Researcher: What is the target, and where does the antibody sit on it?

Modeller: It is the UPF0235 protein NMYAN_140022, from Pseudomonadota. The modelled site joins a strand and loops near its N terminus, a helix and loop in mid-sequence, and a loop running into a helix near its C terminus. All structures and outcomes here are computed, not measured, with each effect judged by comparing predicted interfaces.

Researcher: The target sequence is MSWYRIDQNDNLILTLYIQPGARHTEPAGLHGNALKIRLSASPIEGRANKALLKFLAERFQVPLCQVSIKQGEHSRRKIVEILHPAVAPQALLAERSS

The starting antibody Fv is VH: QVQLVQSGAEVKKPGASVKVSCKASGYTFTHRALEWVRQAPRQGLEWMGEIVPGNGKERLNQKFKDRVTMTRDTSTSTVYMELSSLRSEDTAVYYCARFNLRLGHRYWGQGTLVTVSS VL: DIVMTQTPLSLSVTPGQPASISCRSSQSLLYEGYPKFLYWYLHKPGQPPQLLIYEYSNRVSGVPDRFSGSGSGTDFTLKISRVEAEDVGVYYCMQRTATSITFGGGTKVEIK

Computed backbone of the complex, before any changes:
Amino acid sequence: MSWYRIDQNDNLILTLYIQPGARHTEPAGLHGNALKIRLSASPIEGRANKALLKFLAERFQVPLCQVSIKQGEHSRRKIVEILHPAVAPQALLAERSS
Amino acid sequence: QVQLVQSGAEVKKPGASVKVSCKASGYTFTHRALEWVRQAPRQGLEWMGEIVPGNGKERLNQKFKDRVTMTRDTSTSTVYMELSSLRSEDTAVYYCARFNLRLGHRYWGQGTLVTVSS
Amino acid sequence: DIVMTQTPLSLSVTPGQPASISCRSSQSLLYEGYPKFLYWYLHKPGQPPQLLIYEYSNRVSGVPDRFSGSGSGTDFTLKISRVEAEDVGVYYCMQRTATSITFGGGTKVEIK
């Protein structure tokens, strides 16, 4: 597994490849060692990042302030940190319907 | 030192409610979920749900969803679990525990015995 | 919900002899990249549960090396190479998903 790791401080570190402008926000398989996420947000700078952080905070059930982009703020390939999530990384894969 | 201290034992009648407290210390209270697990005398461990103290958001086992409310008070670093419409099968020791994704439940409260009898 | 089935329900073991506890999940616990959120706990009467094994095979610091975890997919095993008096209690496997935590039904270990 290369798209996530859990560090010594129990922070979850995700390697993501972001595709904005989708109809629905959903995971879309691997893109190299990154998890591809189609994102239901405008590709306008800032809006996509805000939508991504909200999506991750909801899926990992943490306050928004515990989710941050560490690398790739202006890139499709991003490193995202989630502080102390109680929910396993499978949260990105758990809900495909509805 | 991480420490979770629970309220004392309770005796209740069927149909009543119970509210168990869990006071946390030794870490940043708002940053880590606290979970509730119970053990009935002849039953295994059963996860009831969790609360994230920073935003008060609950995640509940569907078995208990209609009868359990979890709340917190950030000024006292205390989480509460309230179980309503008590039945005799709710007699159990109720534990709060801090969950760590990598290491599971390493820190537990001392447990609170709730006895439901008519 | 993922159902966790433990066997046997109880073991009676001569001191110094091995014990083996099986845990089966109703669904694979391996997703892309082999997530391993399976844990083993020991619950002794009058004490809170204590974590023994995380990530299906890793011992928690301070847990004796006579405890070992193994498994794949849906089948997981906890082994105690030489059972000692302090090992008495009920052992539980546990899994974590995005939706819930599920414990196995428990395996009681006793000394003959």

H: and L: mark the binder's heavy and light chains, and unprefixed residues are the target's. Numbering is sequential along each chain, without an antibody scheme. The start is our running best for now. What does L:E32A do?

Modeller: L:E32, in CDR-L1, only grazes M1, W3 and L30. The mutation is predicted to be neutral and is not kept. Alanine makes no lasting contact, which suggests that the glutamate's glancing contacts add little in this design.

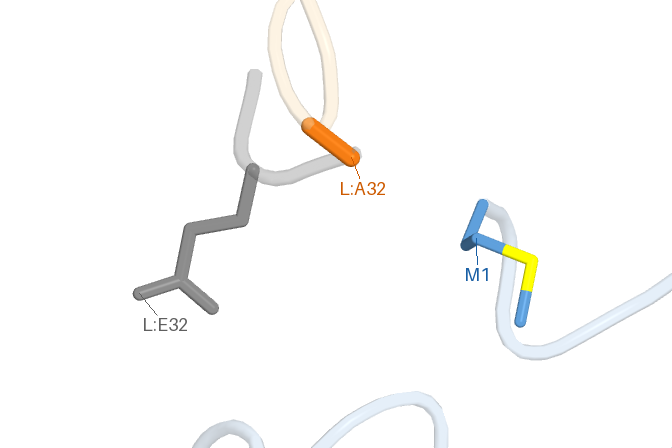
L:E32A near target M1, with the old binder overlaid on the new pose, the old side chain gray, the new one orange and the target blue. In every panel, a dashed line is a polar contact in that particular model; a bond that most other predictions lack is treated as absent in the text.

Researcher: What about H:A33Y/L:A98N?

Modeller: H:A33 in CDR-H1 brushes A86, while L:A98 in CDR-L3 lies loosely against V87, Q90, A91 and A94. This mutant scores far below the running best and is dropped. It cannot be placed reliably on the target. There may be too little room for a larger side chain at one or both sites, but the two effects cannot be separated.

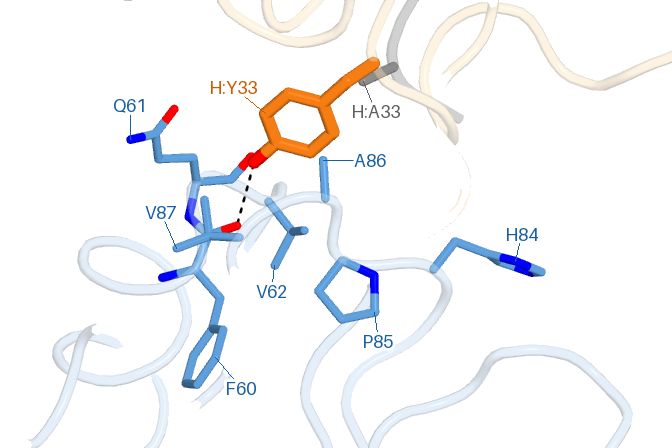
H:A33Y with target residues including F60, Q61, P85 and A86.

Researcher: How does H:N55D/H:L101Y fare?

Modeller: H:N55 in CDR-H2 just reaches V62 and P63, and H:L101 in CDR-H3 nestles against I6, P85, V87 and A88. The modelled interface deteriorates sharply, so the start stays. Again no dependable binding arrangement emerges. Tyrosine may be too bulky for the leucine's hydrophobic patch, although the aspartate's new charge could also contribute.

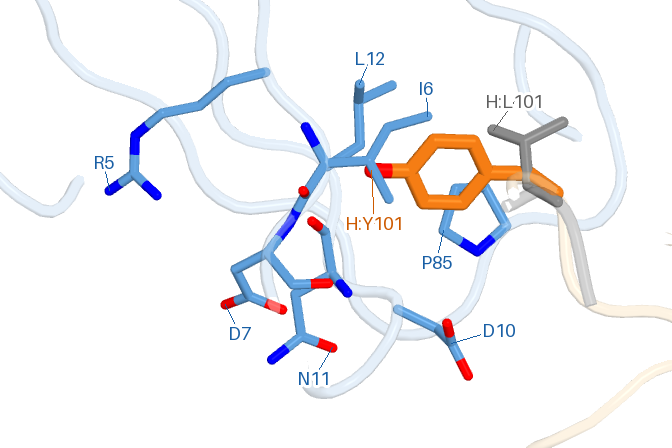
H:L101Y, overlaid on the earlier design's pose, with target residues including I6, D10 and P85.

Researcher: And L:G33R?

Modeller: This CDR-L1 glycine has no stable contact with the target. The mutant comes out level in the prediction, and glycine remains. Arginine finds no steady partner either, so its charge probably has little to act on.

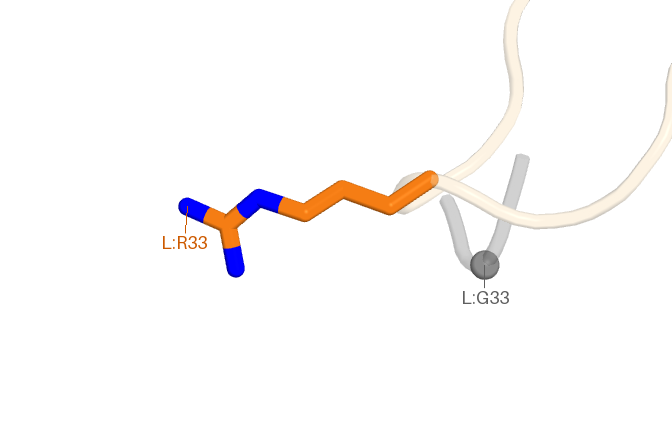
L:G33R, with the old binder overlaid on the new pose and no target residue close enough to draw.

Researcher: What happens with H:N55Y?

Modeller: The asparagine makes only faint contact with V62 and P63. Tyrosine comes out ahead in the prediction, and this mutant becomes the running best. Its ring rests against Q61 and V62, probably covering loop surface that the shorter amide hardly reaches. Elsewhere, H:R102 gains a salt bridge with D10, while H:R32 loses its hydrogen bond to target H84.

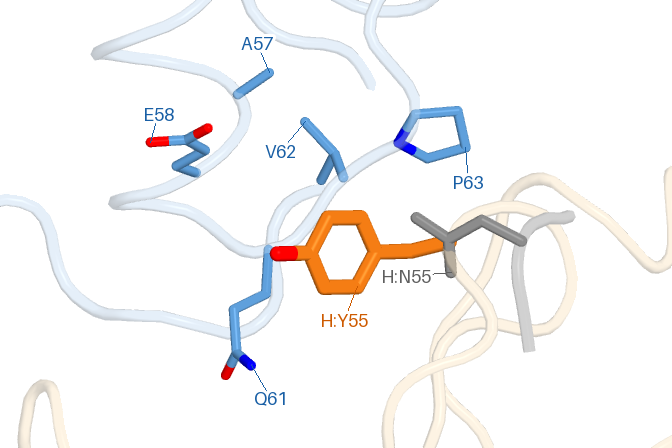
H:N55Y beside target A57, E58, Q61, V62 and P63.

Researcher: With that tyrosine in place, what does H:R59S do?

Modeller: H:R59, in CDR-H2, lies against Q61 and hydrogen-bonds to it. The mutant scores about the same as the running best and is not carried forward. Serine only skims Q61, so the bond seems dispensable, perhaps because water can satisfy the same polar groups.

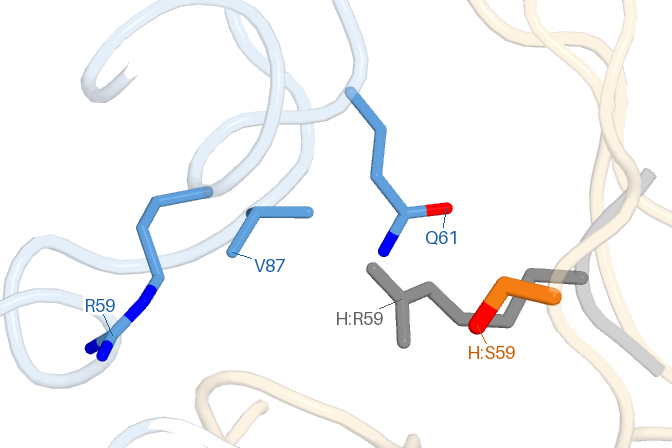
H:R59S with the target's own R59, Q61 and V87.

Researcher: How about H:R32Y?

Modeller: H:R32, in CDR-H1, forms a salt bridge with D10 and leans on target H84. The mutation is expected to reduce affinity greatly, so arginine stays. The prediction settles on no trustworthy pose. A neutral ring cannot replace the charge pairing with D10, which is a likely cause.

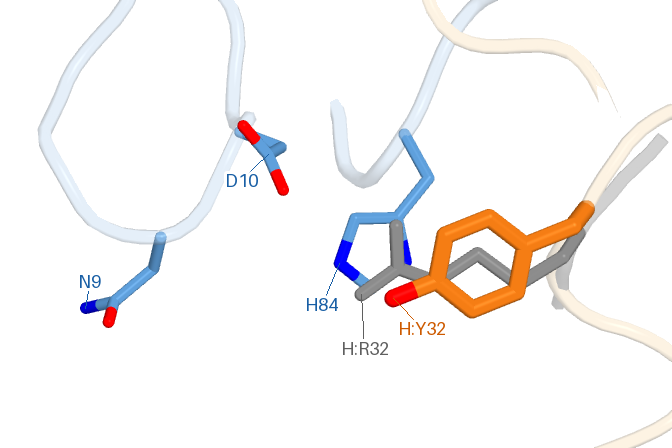
H:R32Y near target N9, D10 and H84.

Researcher: What does the prediction say about H:N100S?

Modeller: H:N100, in CDR-H3, sits against D10. Serine is predicted to be beneficial and joins H:Y55 in the running best. It keeps that contact and adds a hydrogen bond to D10. Asparagine can donate hydrogen bonds too, so the advantage probably lies in geometry, with the shorter side chain placing its donor at a better distance.

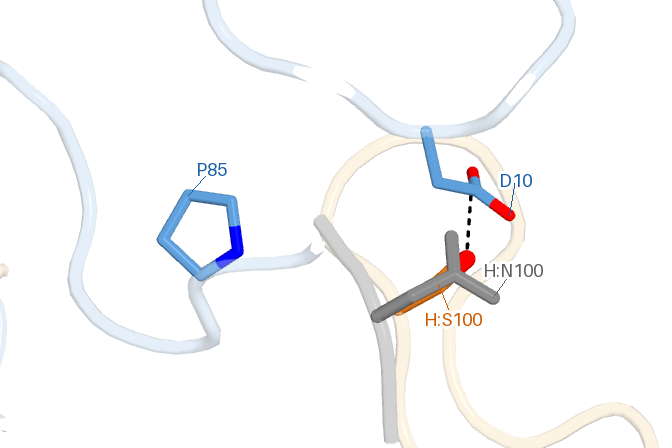
H:N100S with target D10 and P85.

Researcher: What is the effect of H:T30K?

Modeller: H:T30, in CDR-H1, grazes Q66. The modelled interface is essentially unchanged, and threonine is retained. Lysine makes the same marginal contact, so its extra length and charge appear to go unused.

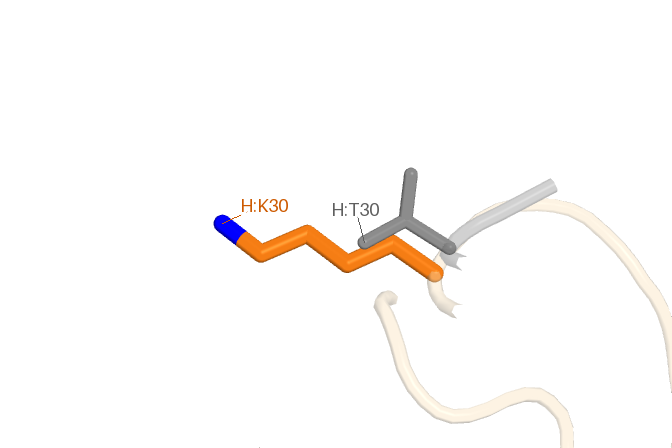
H:T30K, with no target residue near enough to be shown.

Researcher: And the CDR-L3 pair L:R96F/L:A98L?

Modeller: L:R96 presses on A86 and hydrogen-bonds to its backbone, while L:A98 now rests on A91. The pair comes out far behind in the prediction and is discarded. Phenylalanine contacts V87 and A88 instead of A86, and leucine reaches A91 and A94. H:R102 gains a backbone hydrogen bond to D10, but the H:R59 bond to Q61 disappears, as do the contacts of H:L101 with A86 and L:E32 with S2. Losing the hold on A86 may outweigh the added hydrophobic contact, though neither mutation can be blamed alone.

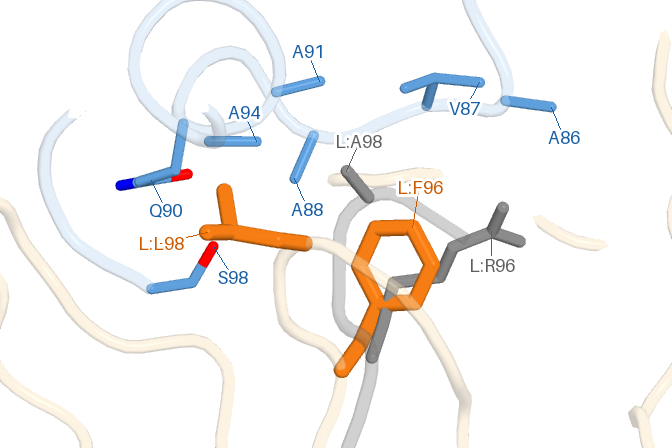
L:R96F/L:A98L with target residues including A86, V87, A88, A91 and A94.

Researcher: How does H:R59N compare?

Modeller: In the running best, the arginine hydrogen-bonds to Q61. Asparagine is predicted to be neutral and is not adopted. It touches Q61 without that bond, while H:R102 gains contact with Q8 and L:E32 loses a hydrogen bond to S2. As with serine, the position seems to need neither arginine's reach nor its charge.

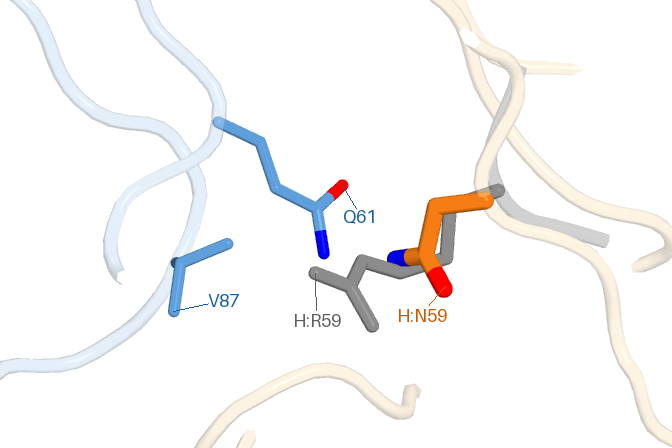
H:R59N beside target Q61 and V87.

Researcher: What comes of H:Y55M/L:Y31W?

Modeller: H:Y55 covers Q61, V62 and P63 at this stage, and L:Y31 in CDR-L1 lies against Q90. The mutant scores below the running best, so both tyrosines stay. Methionine keeps the same partners, and tryptophan touches L93 as well as Q90. However, H:R59 loses its bond to Q61, and L:E32 loses both its bond and its packing with S2. A flexible chain may cover the loop less well than a ring, or tryptophan may displace its neighbour; the pair leaves this open.

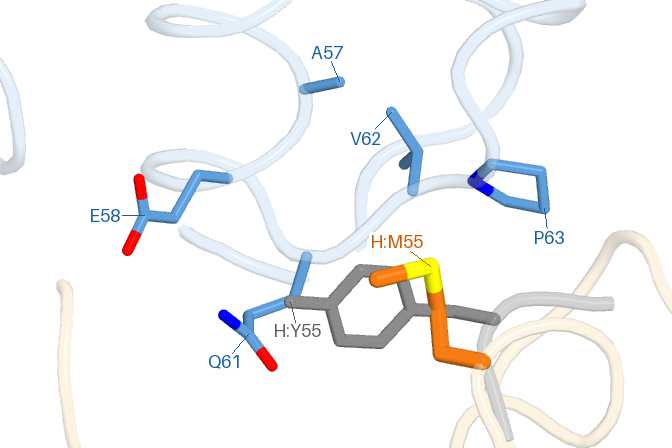
H:Y55M with target A57, E58, Q61, V62 and P63.

Researcher: What about L:F37H?

Modeller: L:F37, in CDR-L1, sits on a nonpolar patch formed by I6, A88 and P89. Histidine is predicted to be deleterious and is not kept. It only brushes these residues, along with Y4 and Q90, and L:R96 loses its packing against A86. The smaller, more polar ring probably fills this patch poorly.

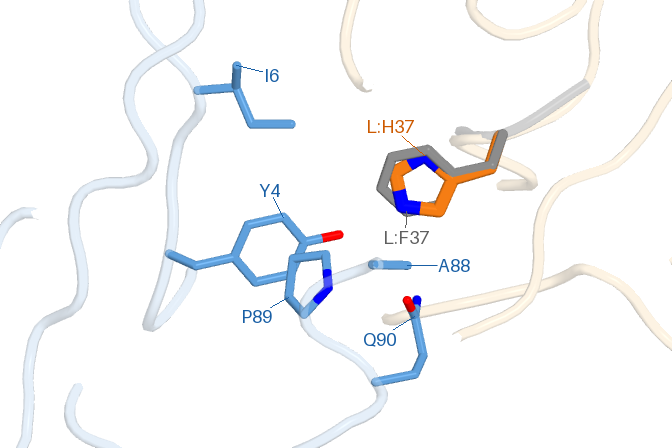
L:F37H among target Y4, I6, A88, P89 and Q90.

Researcher: How does H:S100Y turn out?

Modeller: The serine touches D10 and hydrogen-bonds to it. With tyrosine the modelled interface deteriorates greatly, so serine remains. The ring still meets D10, but without the bond. H:L101 and H:R102 gain backbone hydrogen bonds to D10, yet H:L101 loses contact with P85 and A86, and L:E32 loses its bond to S2. The bulk probably shifts CDR-H3 away from its hydrophobic patch. Serine, asparagine and tyrosine together suggest a preference for a small donor.

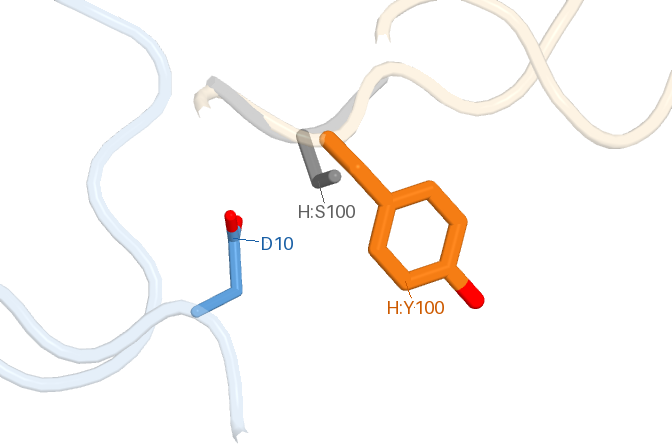
H:S100Y next to target D10.

Researcher: And H:Y55P?

Modeller: The tyrosine spans Q61, V62 and P63. Proline is expected to reduce affinity substantially and is set aside. It retains V62 and P63 but gives up Q61, and L:R96 no longer packs against A86. Like the original asparagine, proline probably lacks the reach, and its constrained backbone may also distort CDR-H2.

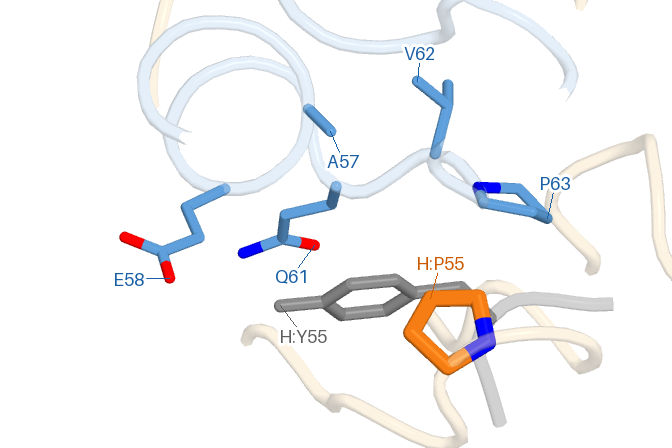
H:Y55P near target A57, E58, Q61, V62 and P63.

Researcher: What happens with H:R59E/L:Y31L?

Modeller: H:R59 hydrogen-bonds to Q61, and L:Y31 rests on Q90. The modelled interface improves, and both mutations enter the running best. Glutamate also bonds to Q61, whose amide can both donate and accept, while leucine fits against Y4, P89 and Q90. New contacts form between H:Y55 and E58, H:R102 and Q8, and L:E32 and W3, although L:E32 loses its bond to S2. Leucine's broader packing is a plausible reason, but neither mutation appears alone, so the credit belongs to the pair.

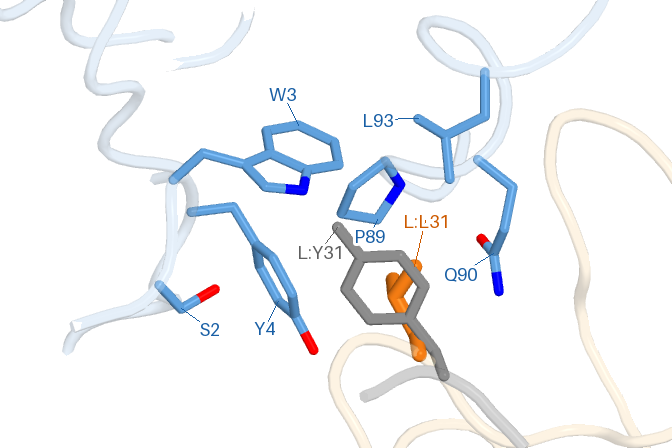
L:Y31L with target S2, W3, Y4, P89, Q90 and L93.

Researcher: How does H:T30Y/H:R32Y fare?

Modeller: H:T30 lightly touches P63 and Q66, while H:R32 pairs with the charge of D10 and lies against target H84. This mutant scores far below the running best and is dropped. H:Y30 meets P63, and H:Y32 both contacts and hydrogen-bonds to H84, but the salt bridge is gone. L:F37 gains contact with Q90, whereas L:T97 loses its contact there, L:A98 its backbone bond to Q90, and H:Y55 its contact with E58. Since H:R32Y alone also falls far behind, the missing salt bridge is the likeliest explanation.

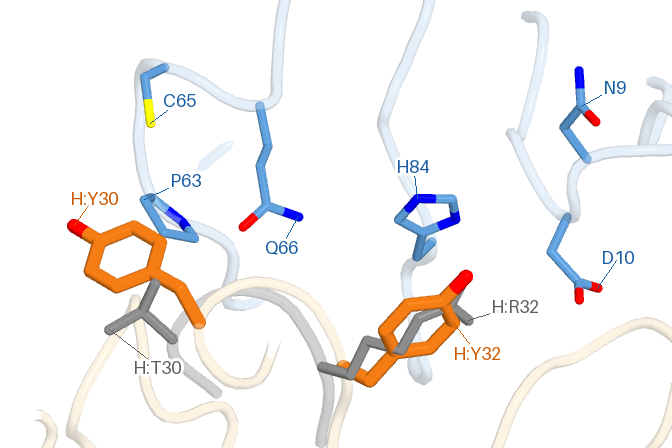
H:T30Y/H:R32Y with target residues including D10, P63, Q66 and H84.

Researcher: Which design ranks highest overall?

Modeller: The one carrying H:N55Y/H:R59E/H:N100S/L:Y31L. It scores far above the start, and its interface is predicted with confidence.

Its sequence is VH: QVQLVQSGAEVKKPGASVKVSCKASGYTFTHRALEWVRQAPRQGLEWMGEIVPGYGKEELNQKFKDRVTMTRDTSTSTVYMELSSLRSEDTAVYYCARFSLRLGHRYWGQGTLVTVSS VL: DIVMTQTPLSLSVTPGQPASISCRSSQSLLLEGYPKFLYWYLHKPGQPPQLLIYEYSNRVSGVPDRFSGSGSGTDFTLKISRVEAEDVGVYYCMQRTATSITFGGGTKVEIK

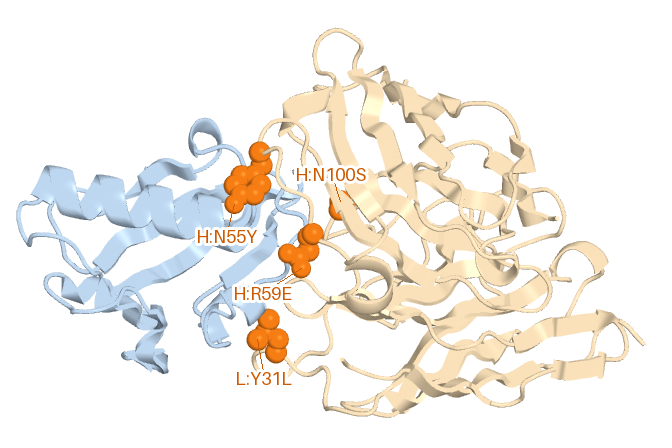
The whole final complex, with the target pale blue, the binder pale orange and the side chains that differ from the start as orange spheres.

Researcher: So what does this target want from a binder?

Modeller: Around D10, the predictions favor a positive charge from H:R32 and a small hydrogen-bond donor such as H:S100. Over E58, Q61 and V62 they favor the aromatic ring of H:Y55. The largely nonpolar surface of I6 and P85 to P89 appears to suit the hydrophobic H:L101 and L:F37, with L:R96 bonding to the backbone of A86. L:L31, against Y4, P89 and Q90, is favored together with H:E59, though the latter position accepts several polar residues. The single mutations at H:T30, L:E32 and L:G33 make little difference.

The predictions argue against removing the charge of H:R32, putting bulk in place of H:S100, replacing H:Y55 with proline or giving L:F37 a smaller, polar ring. On the weaker evidence of paired mutations, they also favor keeping L:R96 and avoiding larger side chains at H:A33, H:L101 and L:A98.